User: The target is a type II toxin-antitoxin system HicA family toxin from bacteria.

Target sequence: MKAREFDSVVAKFRMETRHGRDLHAWLTYEGKVLVRTKRSGGRDDHPKDLVRSQLKLDEQQLHAAIRCTFGREDYLAHLRKKGII

Starting antibody Fv, with heavy (H:) and light (L:) chains each numbered sequentially: VH: EVQLVESGPALVKPTQTLTLTCSFSGFSITTDIVDLSWIRQPPGKALEWLALIYLNEDVDYITYSSSLKTRLTISKDTSKSQVVLTMTNMDPVDTATYYCARVEFYAGVYSNYFDLWGRGTLVTVSS VL: QPVLTQPPSASGTPGQRVTISCSGSSSNIGRNAVSWYQQVPGTAPKLLIYGNSKRPSGVPDRFSGSKSATSASLAISGLQSEDEADYYCAAEDESESGVFVFGGGTKLTVL

Predicted starting complex, target first:
């Protein structure tokens, strides 16, 4: 996935971020970190399957998150269905 | 109770391959963000980090010590709650206590750290 | 060679305050949080400090950590005989994601 696609998903989910060699992102809910993901600092393609797995998404959900049809509230509801929340 | 238990041979001959198993229990890998790491300590010497593997993903993410990466392989079997480390071409300088450790994350200042350690297993490499 | 530099030894008498330094670089301590581990001889290391200065449950408040620039410090106030142990600092190194480096260790003797 492209760096801008990663950044768009992180922004839509309102994940916290930290820049370093990598861009790290995580979601905190009620004092607990629920998910973490990262990308390298470059604009090269990033491992989509690893990012998808770290976000606890299937391929269709990640695609929908990239295309703006799956937002933060959809994501929180999804995490609740999986028992993460 | 959270536990990590290392197992493997106490004695290995030079050139042989070492296989170590870390058995873990007492924490959720589906809801917690945890990783597992191997660290070794030669007798009377400092701790040396070896490898890290993600526990809670369907896709393996693995990092090795750059100086040892050609000799190391780490894998997991989450159905057995095990992580396996393999180290090829053992040499007497590889004599050490080998630890597995759980890696936790603190978001406040972005900190990864080893919050729980196994008791370790001594591996002697001798001819 | 250990990537992080610690004094090989330190000493104090009961009740004193002792500090143990950990010197790194911009690629590790300069960017990343420091953790500290206590190792009593013959036992596994135990987490003492994480996130530069946070104590896990069960660690007395006489243990404290701090970080400035590329260096970190562990302080032990009210030194006790059971504090005699080896102490290690650790940090992630930005040369690779997920890479950890340790200090060479400091043997603390309680006189």
């Amino acid at each position: 996935m492209k760096a801008r696609e990663f950044d768009s998903v992180v922004a839509k989910f309102r994940m916290e971020t930290r820049h370093g060699r990598d861009l790290h992102a995580w979601l905190t809910y009620e004092g607990k970190v629920l998910v973490r993901t990262k990308r390298s600092g470059g604009r090269d393609d990033h491992p989509k399957d690893l990012v998808r797995s770290q976000l606890k998404l299937d391929e269709q959900q990640l695609h929908a998150a990239i295309r703006c049809t799956f937002g933060r509230e959809d994501y929180l509801a999804h995490l609740r269905k999986k028992g993460i929340i | 109770e959270v536990q990590l238990v290392e197992s493997g041979p106490a004695l290995v001959k030079p050139t042989q391959t070492l296989t170590l198993t870390c058995s873990f229990s007492g924490f959720s890998i589906t809801t917690d963000i945890v990783d597992l790491s191997w660290i070794r300590q030669p007798p009377g010497k400092a701790l040396e980090w070896l490898a890290l593997i993600y526990l809670n993903e369907d896709v393996d993410y693995i990092t090795y010590s750059s100086s040892l990466k050609t000799r190391l392989t780490i894998s997991k079997d989450t159905s057995k709650s095990q992580v396996v480390l393999t180290m090829t071409n053992m040499d007497p300088v590889d004599t050490a206590t080998y630890y597995c450790a759980r890696v936790e994350f603190y978001a406040g200042v972005y900190s990864n750290y080893f919050d729980l350690w196994g008791r370790g297993t001594l591996v002697t490499v001798s001819s | 060679q250990p990537v992080l530099t610690q004094p090989p030894s330190a000493s104090g008498t009961p009740g004193q305050r002792v500090t143990i330094s950990c010197s790194g670089s911009s690629s590790n301590i300069g960017r990343n949080a420091v953790s500290w581990y206590q190792q009593v001889p013959g036992t596994a290391p135990k987490l003492l400090i994480y996130g530069n200065s946070k104590r896990p449950s069960g660690v007395p408040d006489r243990f404290s950590g701090s970080k400035s620039a590329t260096s970190a410090s562990l302080a032990i106030s009210g030194l006790q005989s059971e504090d005699e142990a080896d102490y290690y600092c650790a940090a992630e190194d930005e040369s690779e994601s997920g890479v950890f480096v340790f200090g060479g260790g400091t043997k603390l003797t309680v006189l």

Expert: All structures and effects on binding described here come from computational prediction, not laboratory measurement.

User: I'm deciding whether to order the H:T30I candidate. Does it bind the target better or worse than the starting design?

Expert: Neither; predicted binding is about the same. H:T30, in CDR-H1, has no consistent contact with the target, and isoleucine only grazes target K56 and I84. H:D58 gains a salt bridge to target R52, without evident benefit. The starting design remains the running best.

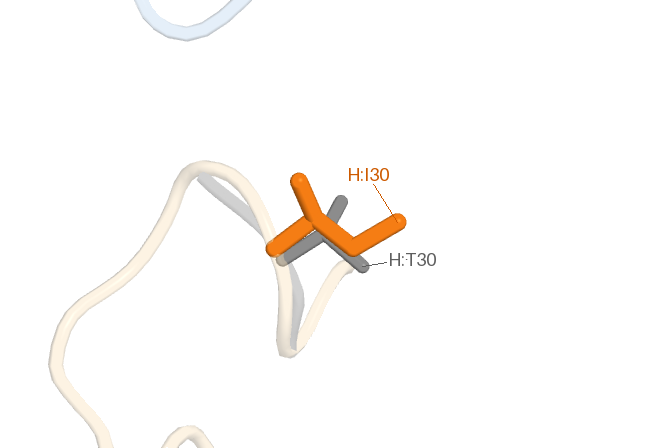
Close-up of H:T30I, with the old side chain gray and the new one orange; target residues, blue in these views, are too distant to appear here. Each close-up shows one of several predicted models, with close polar atoms joined by dashes; only those that persist from model to model count as bonds in the text.

User: State how H:Y61L alters the interaction with the target.

Expert: The predicted interaction is diminished. H:Y61, in CDR-H2, hydrogen-bonds to target K38 and rests against K38 and L50. With leucine, the binder cannot be placed reliably. Leucine keeps the hydrophobic character but probably lacks the reach and flat face this site needs.

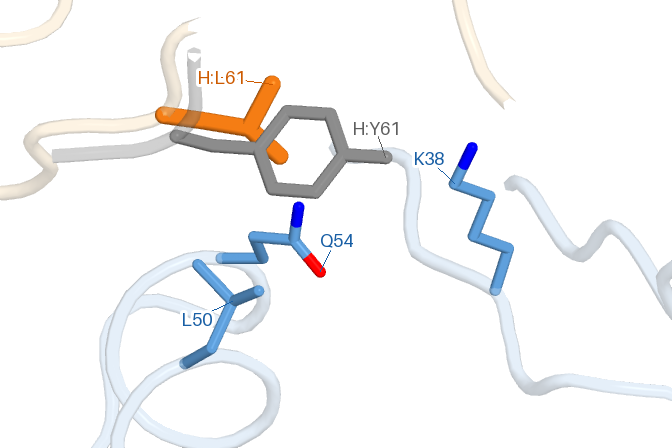
Close-up of H:Y61L with target K38, L50 and Q54.

User: Does H:Y110T undermine what the running best already does well?

Expert: Yes, it undermines predicted binding. H:Y110, in CDR-H3, lies against target R18, H24 and W26 and hydrogen-bonds to H24 and R36. The threonine candidate yields no trustworthy model of the complex. Threonine has a hydroxyl too, but is presumably too short to span these residues.

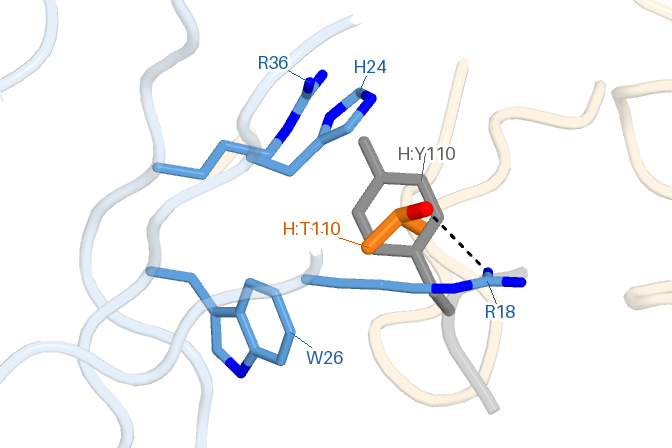
Close-up of H:Y110T with target R18, H24, W26 and R36.

User: Would L:E94Y bind better or worse than the running best?

Expert: Far worse; predicted binding drops sharply. L:E94, in CDR-L3, forms a salt bridge with target R18 and hydrogen bonds with R21 that involve the backbones of both. Tyrosine leaves the binding arrangement uncertain. Losing a negative charge between arginines is a plausible cause, as is the ring's bulk.

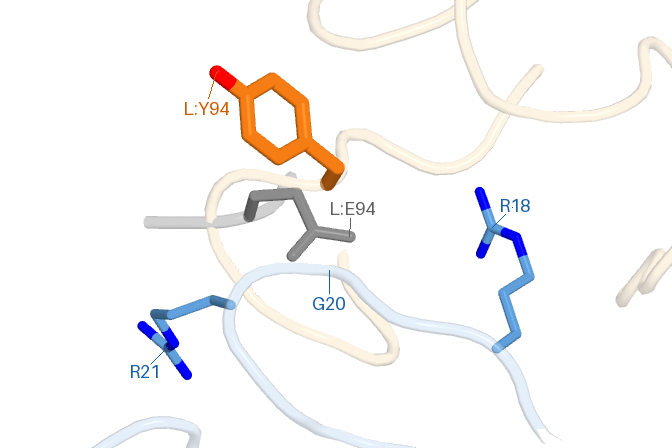
Close-up of L:E94Y with target R18, G20 and R21.

User: How does H:F105M alter the interaction?

Expert: The predicted interaction is enhanced, and this candidate becomes the running best. In CDR-H3, methionine covers the same target residues as phenylalanine: W26, V33 and R36. Around target R36, H:D35 gains a salt bridge and H:Y54 makes contact, while H:Y110 loses its hydrogen bond. A flexible hydrophobic chain may fit this patch better than a rigid ring, letting its neighbors resettle.

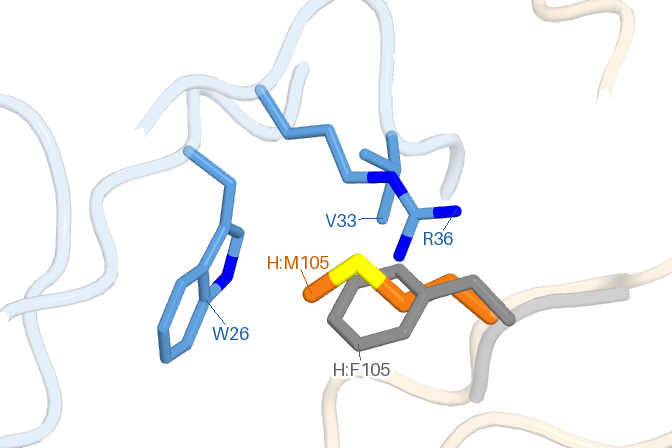
Close-up of H:F105M with target W26, V33 and R36.

User: Does H:N56I undermine the running best?

Expert: Yes, predicted binding suffers badly. In the running best, H:N56 of CDR-H2 sits against target S53 and Q54. With isoleucine, no dependable placement emerges. A branched, nonpolar side chain may suit these polar neighbors poorly, or may distort the loop.

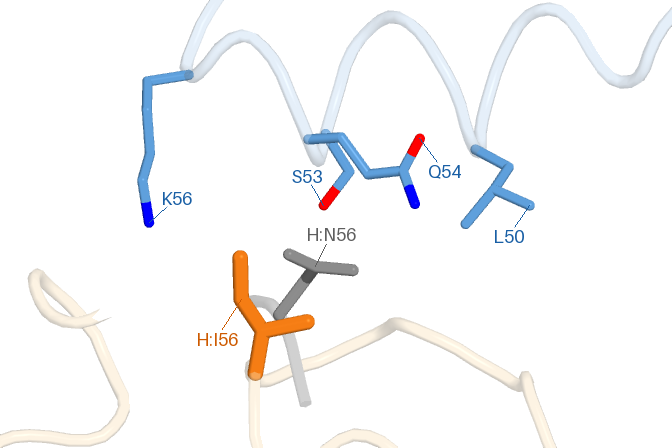
Close-up of H:N56I with target L50, S53, Q54 and K56.

User: I'm considering H:D35Q. Does it bind better or worse?

Expert: Far better; predicted binding improves greatly, making this the running best. H:D35, in CDR-H1, has a salt bridge with target R36, which glutamine only brushes. However, H:Y110 recovers its hydrogen bond to R36, and H:Y54 gains a hydrogen bond to the R36 backbone and a contact with target Q54. Aspartate may have held the arginine in a position less suited to its other partners.

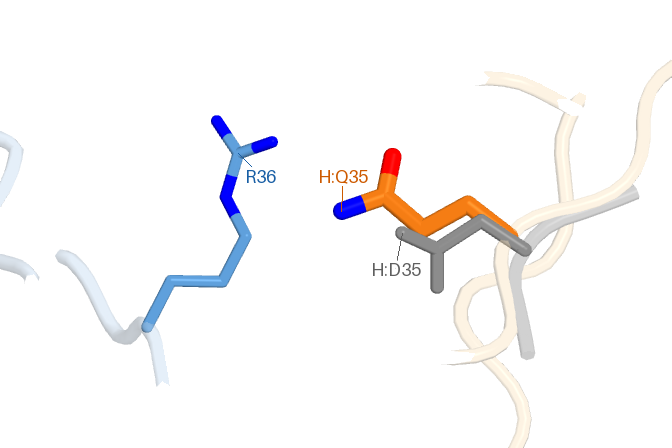
Close-up of H:D35Q with target R36.

User: State what L:S53N does to the interaction.

Expert: It leaves the predicted interaction essentially unaltered. Neither serine nor asparagine at this CDR-L2 position engages the target consistently, so exchanging small polar residues probably matters little. The running best keeps serine.

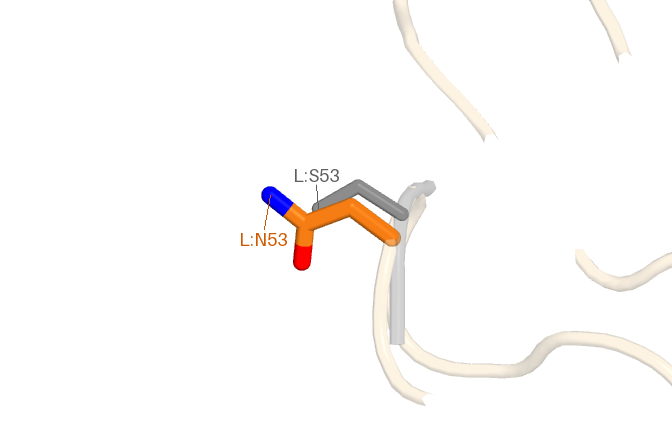
Close-up of L:S53N, with no target residue near enough to show.

User: Does H:Y54E undermine what the running best does well?

Expert: No, it builds on it in the predictions and becomes the running best. H:Y54, in CDR-H2, touches target R36 and Q54 and hydrogen-bonds to the R36 backbone. Glutamate trades these contacts for a hydrogen bond to Q54. H:D58 now bonds to target S53 through backbone, and H:N56 loses touch with Q54. A slimmer polar side chain may suit this polar helix better, though the contacts alone do not explain the gain.

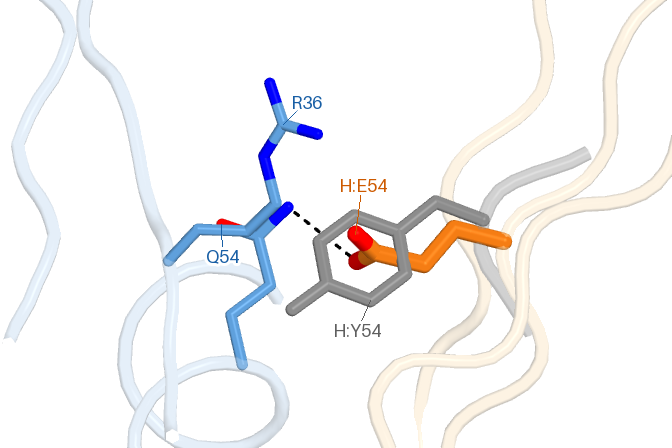
Close-up of H:Y54E with target R36 and Q54.

User: If I order H:Y110H, should I expect better or worse binding?

Expert: Worse; predicted binding drops. Histidine still lies against target R18, H24 and W26 and adds a hydrogen bond to R18, but tyrosine's bonds to H24 and R36 disappear. An aromatic ring alone seems insufficient, perhaps because this one is too short to reach those partners.

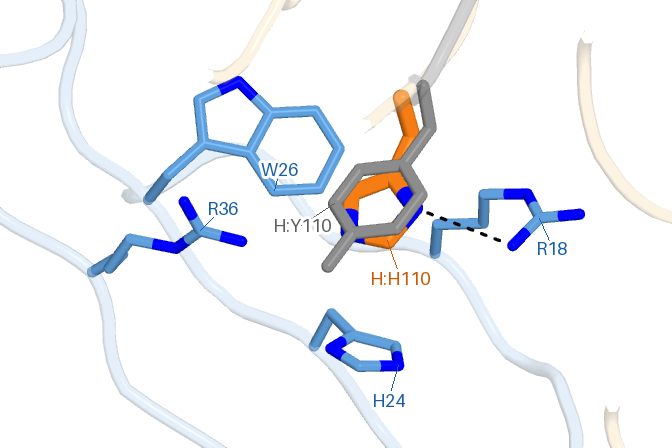
Close-up of H:Y110H with target R18, H24, W26 and R36.

User: How does H:T31A change the interaction?

Expert: The predicted interaction is about the same. H:T31, in CDR-H1, skims target K82, G83 and I84, and alanine skims only I84. The backbone hydrogen bond between H:D58 and target S53 also goes. Threonine appears to contribute little at this edge, and the mutation is not carried forward.

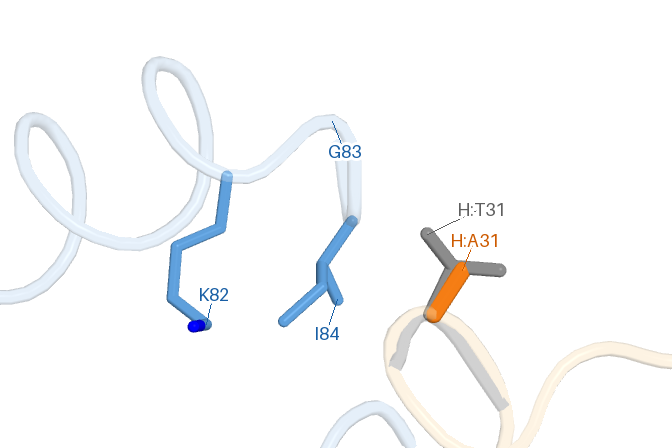
Close-up of H:T31A with target K82, G83 and I84.

User: Does H:T30I undermine the running best, now that it carries H:F105M, H:D35Q and H:Y54E?

Expert: No, it keeps pace in the predictions. Threonine and isoleucine both make only glancing contact with target K56, K82 and I84, while L:E94 stops resting against target R21. The position seems too peripheral for extra hydrophobic surface to help, and threonine stays.

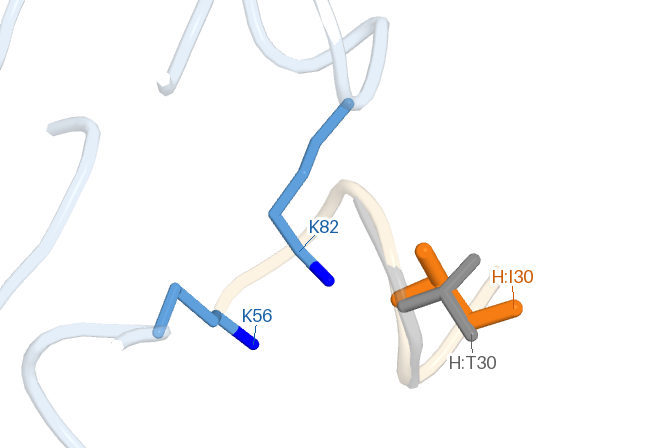
Close-up of H:T30I with target K56 and K82.

User: Is H:Y110E a better or worse binder than the running best?

Expert: Worse, according to the prediction. Glutamate stays against target R18, H24 and W26 and gains a salt bridge and a backbone hydrogen bond with R18. It loses tyrosine's hydrogen bonds to H24 and R36, and H:A107 comes away from W26. Pairing charges apparently cannot replace a broad ring tipped with a hydroxyl.

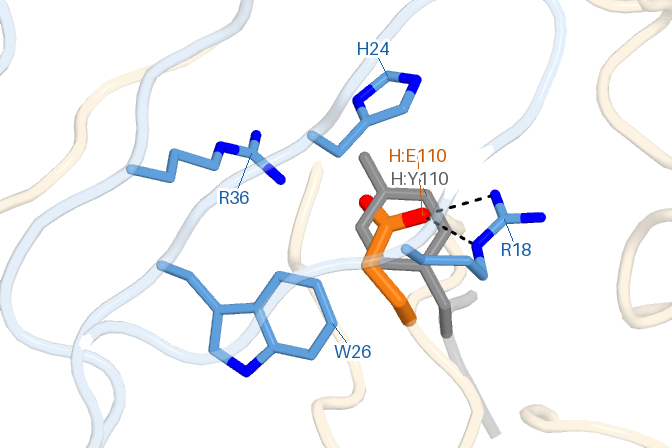
Close-up of H:Y110E with target R18, H24, W26 and R36.

User: State how H:Y61I affects the interaction.

Expert: The predicted interaction is greatly diminished. Tyrosine now rests on target K38 and L50, whereas isoleucine touches L50 and Q54 and leaves K38. Elsewhere, H:Q35 bonds to target R36, H:E54 settles against Q54, H:D58 changes how it bonds to S53, and L:E94 stops leaning on R21. Together with the leucine candidate, this suggests that shorter aliphatic residues cannot cover the lysine as the ring does.

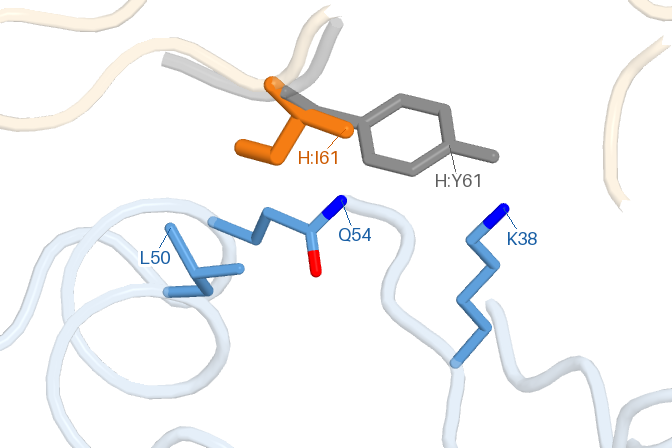
Close-up of H:Y61I with target K38, L50 and Q54.

User: Does H:I33Y undermine the running best?

Expert: Yes, it undermines predicted binding. H:I33, in CDR-H1, nestles along a target strand at V33, L34, V35 and R36. Tyrosine retains only R36, adding a hydrogen bond there. H:T31 gains contact with target G83 and H:V59 with S53, while H:D58 loses its backbone bond to S53. The ring probably fits this largely hydrophobic stretch less well than compact isoleucine.

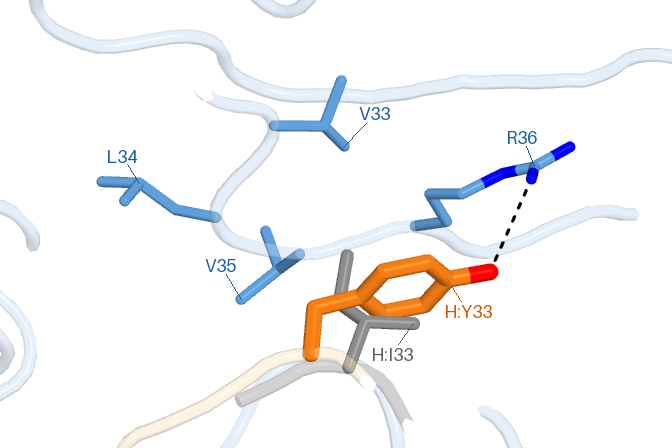
Close-up of H:I33Y with target V33, L34, V35 and R36.

User: I'm weighing H:N112E. Does it bind better or worse?

Expert: Worse; predicted binding falls. H:N112, in CDR-H3, hydrogen-bonds to target R36, and glutamate turns this into a salt bridge. H:E54 also pairs with R36, H:D32 gains a backbone hydrogen bond with target K56, and H:D58 loses its own with S53. As at H:35, the neutral amide is favored, perhaps because an acid here draws the arginine out of position or is costly to bury.

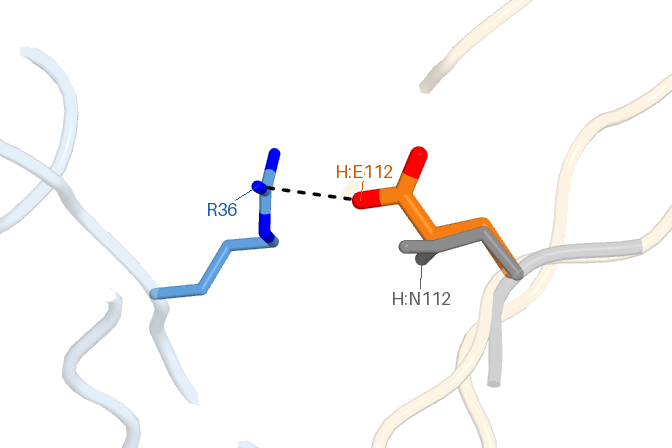
Close-up of H:N112E with target R36.

User: What does H:Y110N do to the interaction?

Expert: It sharply weakens the predicted interaction. Of tyrosine's target partners, R18, H24, W26 and R36, asparagine keeps only W26, which H:A107 no longer touches. R36 takes up a hydrogen bond with H:Q35 and a salt bridge with H:E54, evidently without compensating. Every replacement tried here is shorter than tyrosine, which suggests that its reach matters.

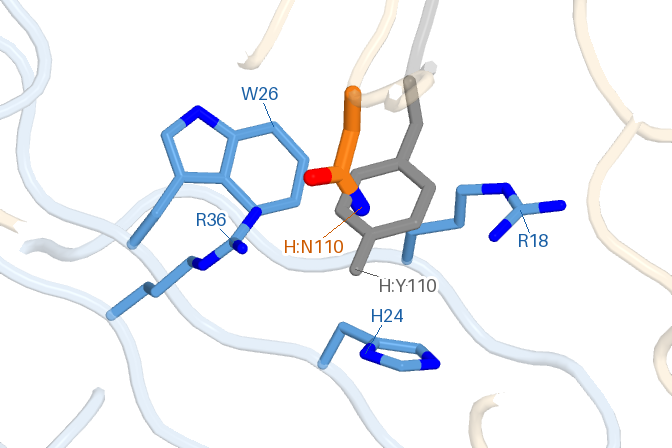
Close-up of H:Y110N with target R18, H24, W26 and R36.

User: Does H:T30D undermine what the running best does well?

Expert: No, predicted binding keeps pace. Threonine grazes target K56, K82 and I84, and aspartate grazes only K82 and I84, forming no salt bridge. H:N56 regains contact with target Q54, while H:D58 loses its backbone bond to S53. This edge position seems as indifferent to charge as to hydrophobicity, so threonine remains.

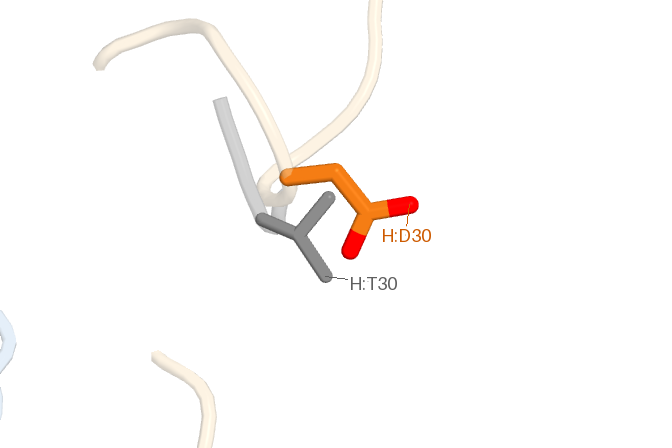
Close-up of H:T30D, with no target residue near enough to show.

User: Which design is best overall, and what does this target want from a binder?

Expert: The best design carries H:F105M, H:D35Q and H:Y54E. It is predicted to bind far better than the starting design, and its interface is modelled with confidence.

Final sequence: VH: EVQLVESGPALVKPTQTLTLTCSFSGFSITTDIVQLSWIRQPPGKALEWLALIELNEDVDYITYSSSLKTRLTISKDTSKSQVVLTMTNMDPVDTATYYCARVEMYAGVYSNYFDLWGRGTLVTVSS VL: QPVLTQPPSASGTPGQRVTISCSGSSSNIGRNAVSWYQQVPGTAPKLLIYGNSKRPSGVPDRFSGSKSATSASLAISGLQSEDEADYYCAAEDESESGVFVFGGGTKLTVL

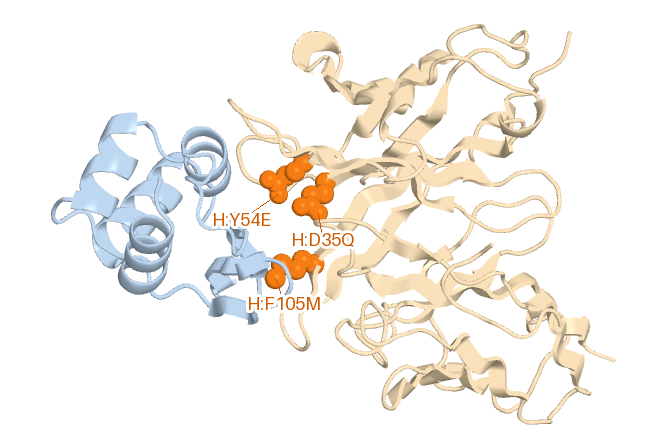
The whole final complex, with the target pale blue, the binder pale orange and the side chains that differ from the start as orange spheres.

On the target's strands, the predictions favor tyrosine at H:110, spanning R18, H24, W26 and R36. They favor flexible methionine at H:105 over W26, V33 and R36, and compact isoleucine at H:33 along V33 to R36. Near target R36, they prefer neutral amides at H:35 and H:112, even though acids there form salt bridges.

Toward the target's helix, they favor tyrosine at H:61, covering L50 and the strand residue K38, glutamate at H:54 bonding to Q54, and asparagine at H:56 beside S53. On the light chain, they favor keeping L:E94 next to target R21.

The predictions argue against shorter residues at H:110 or H:61, tyrosine at H:33 or L:94, isoleucine at H:56, and acids at H:35 or H:112. The mutations tried at H:30, H:31 and L:53 make little difference. Overall, the predictions favor side chains whose shape fits their patch of the target, and a new salt bridge or hydrogen bond does not reliably make up for losing that fit.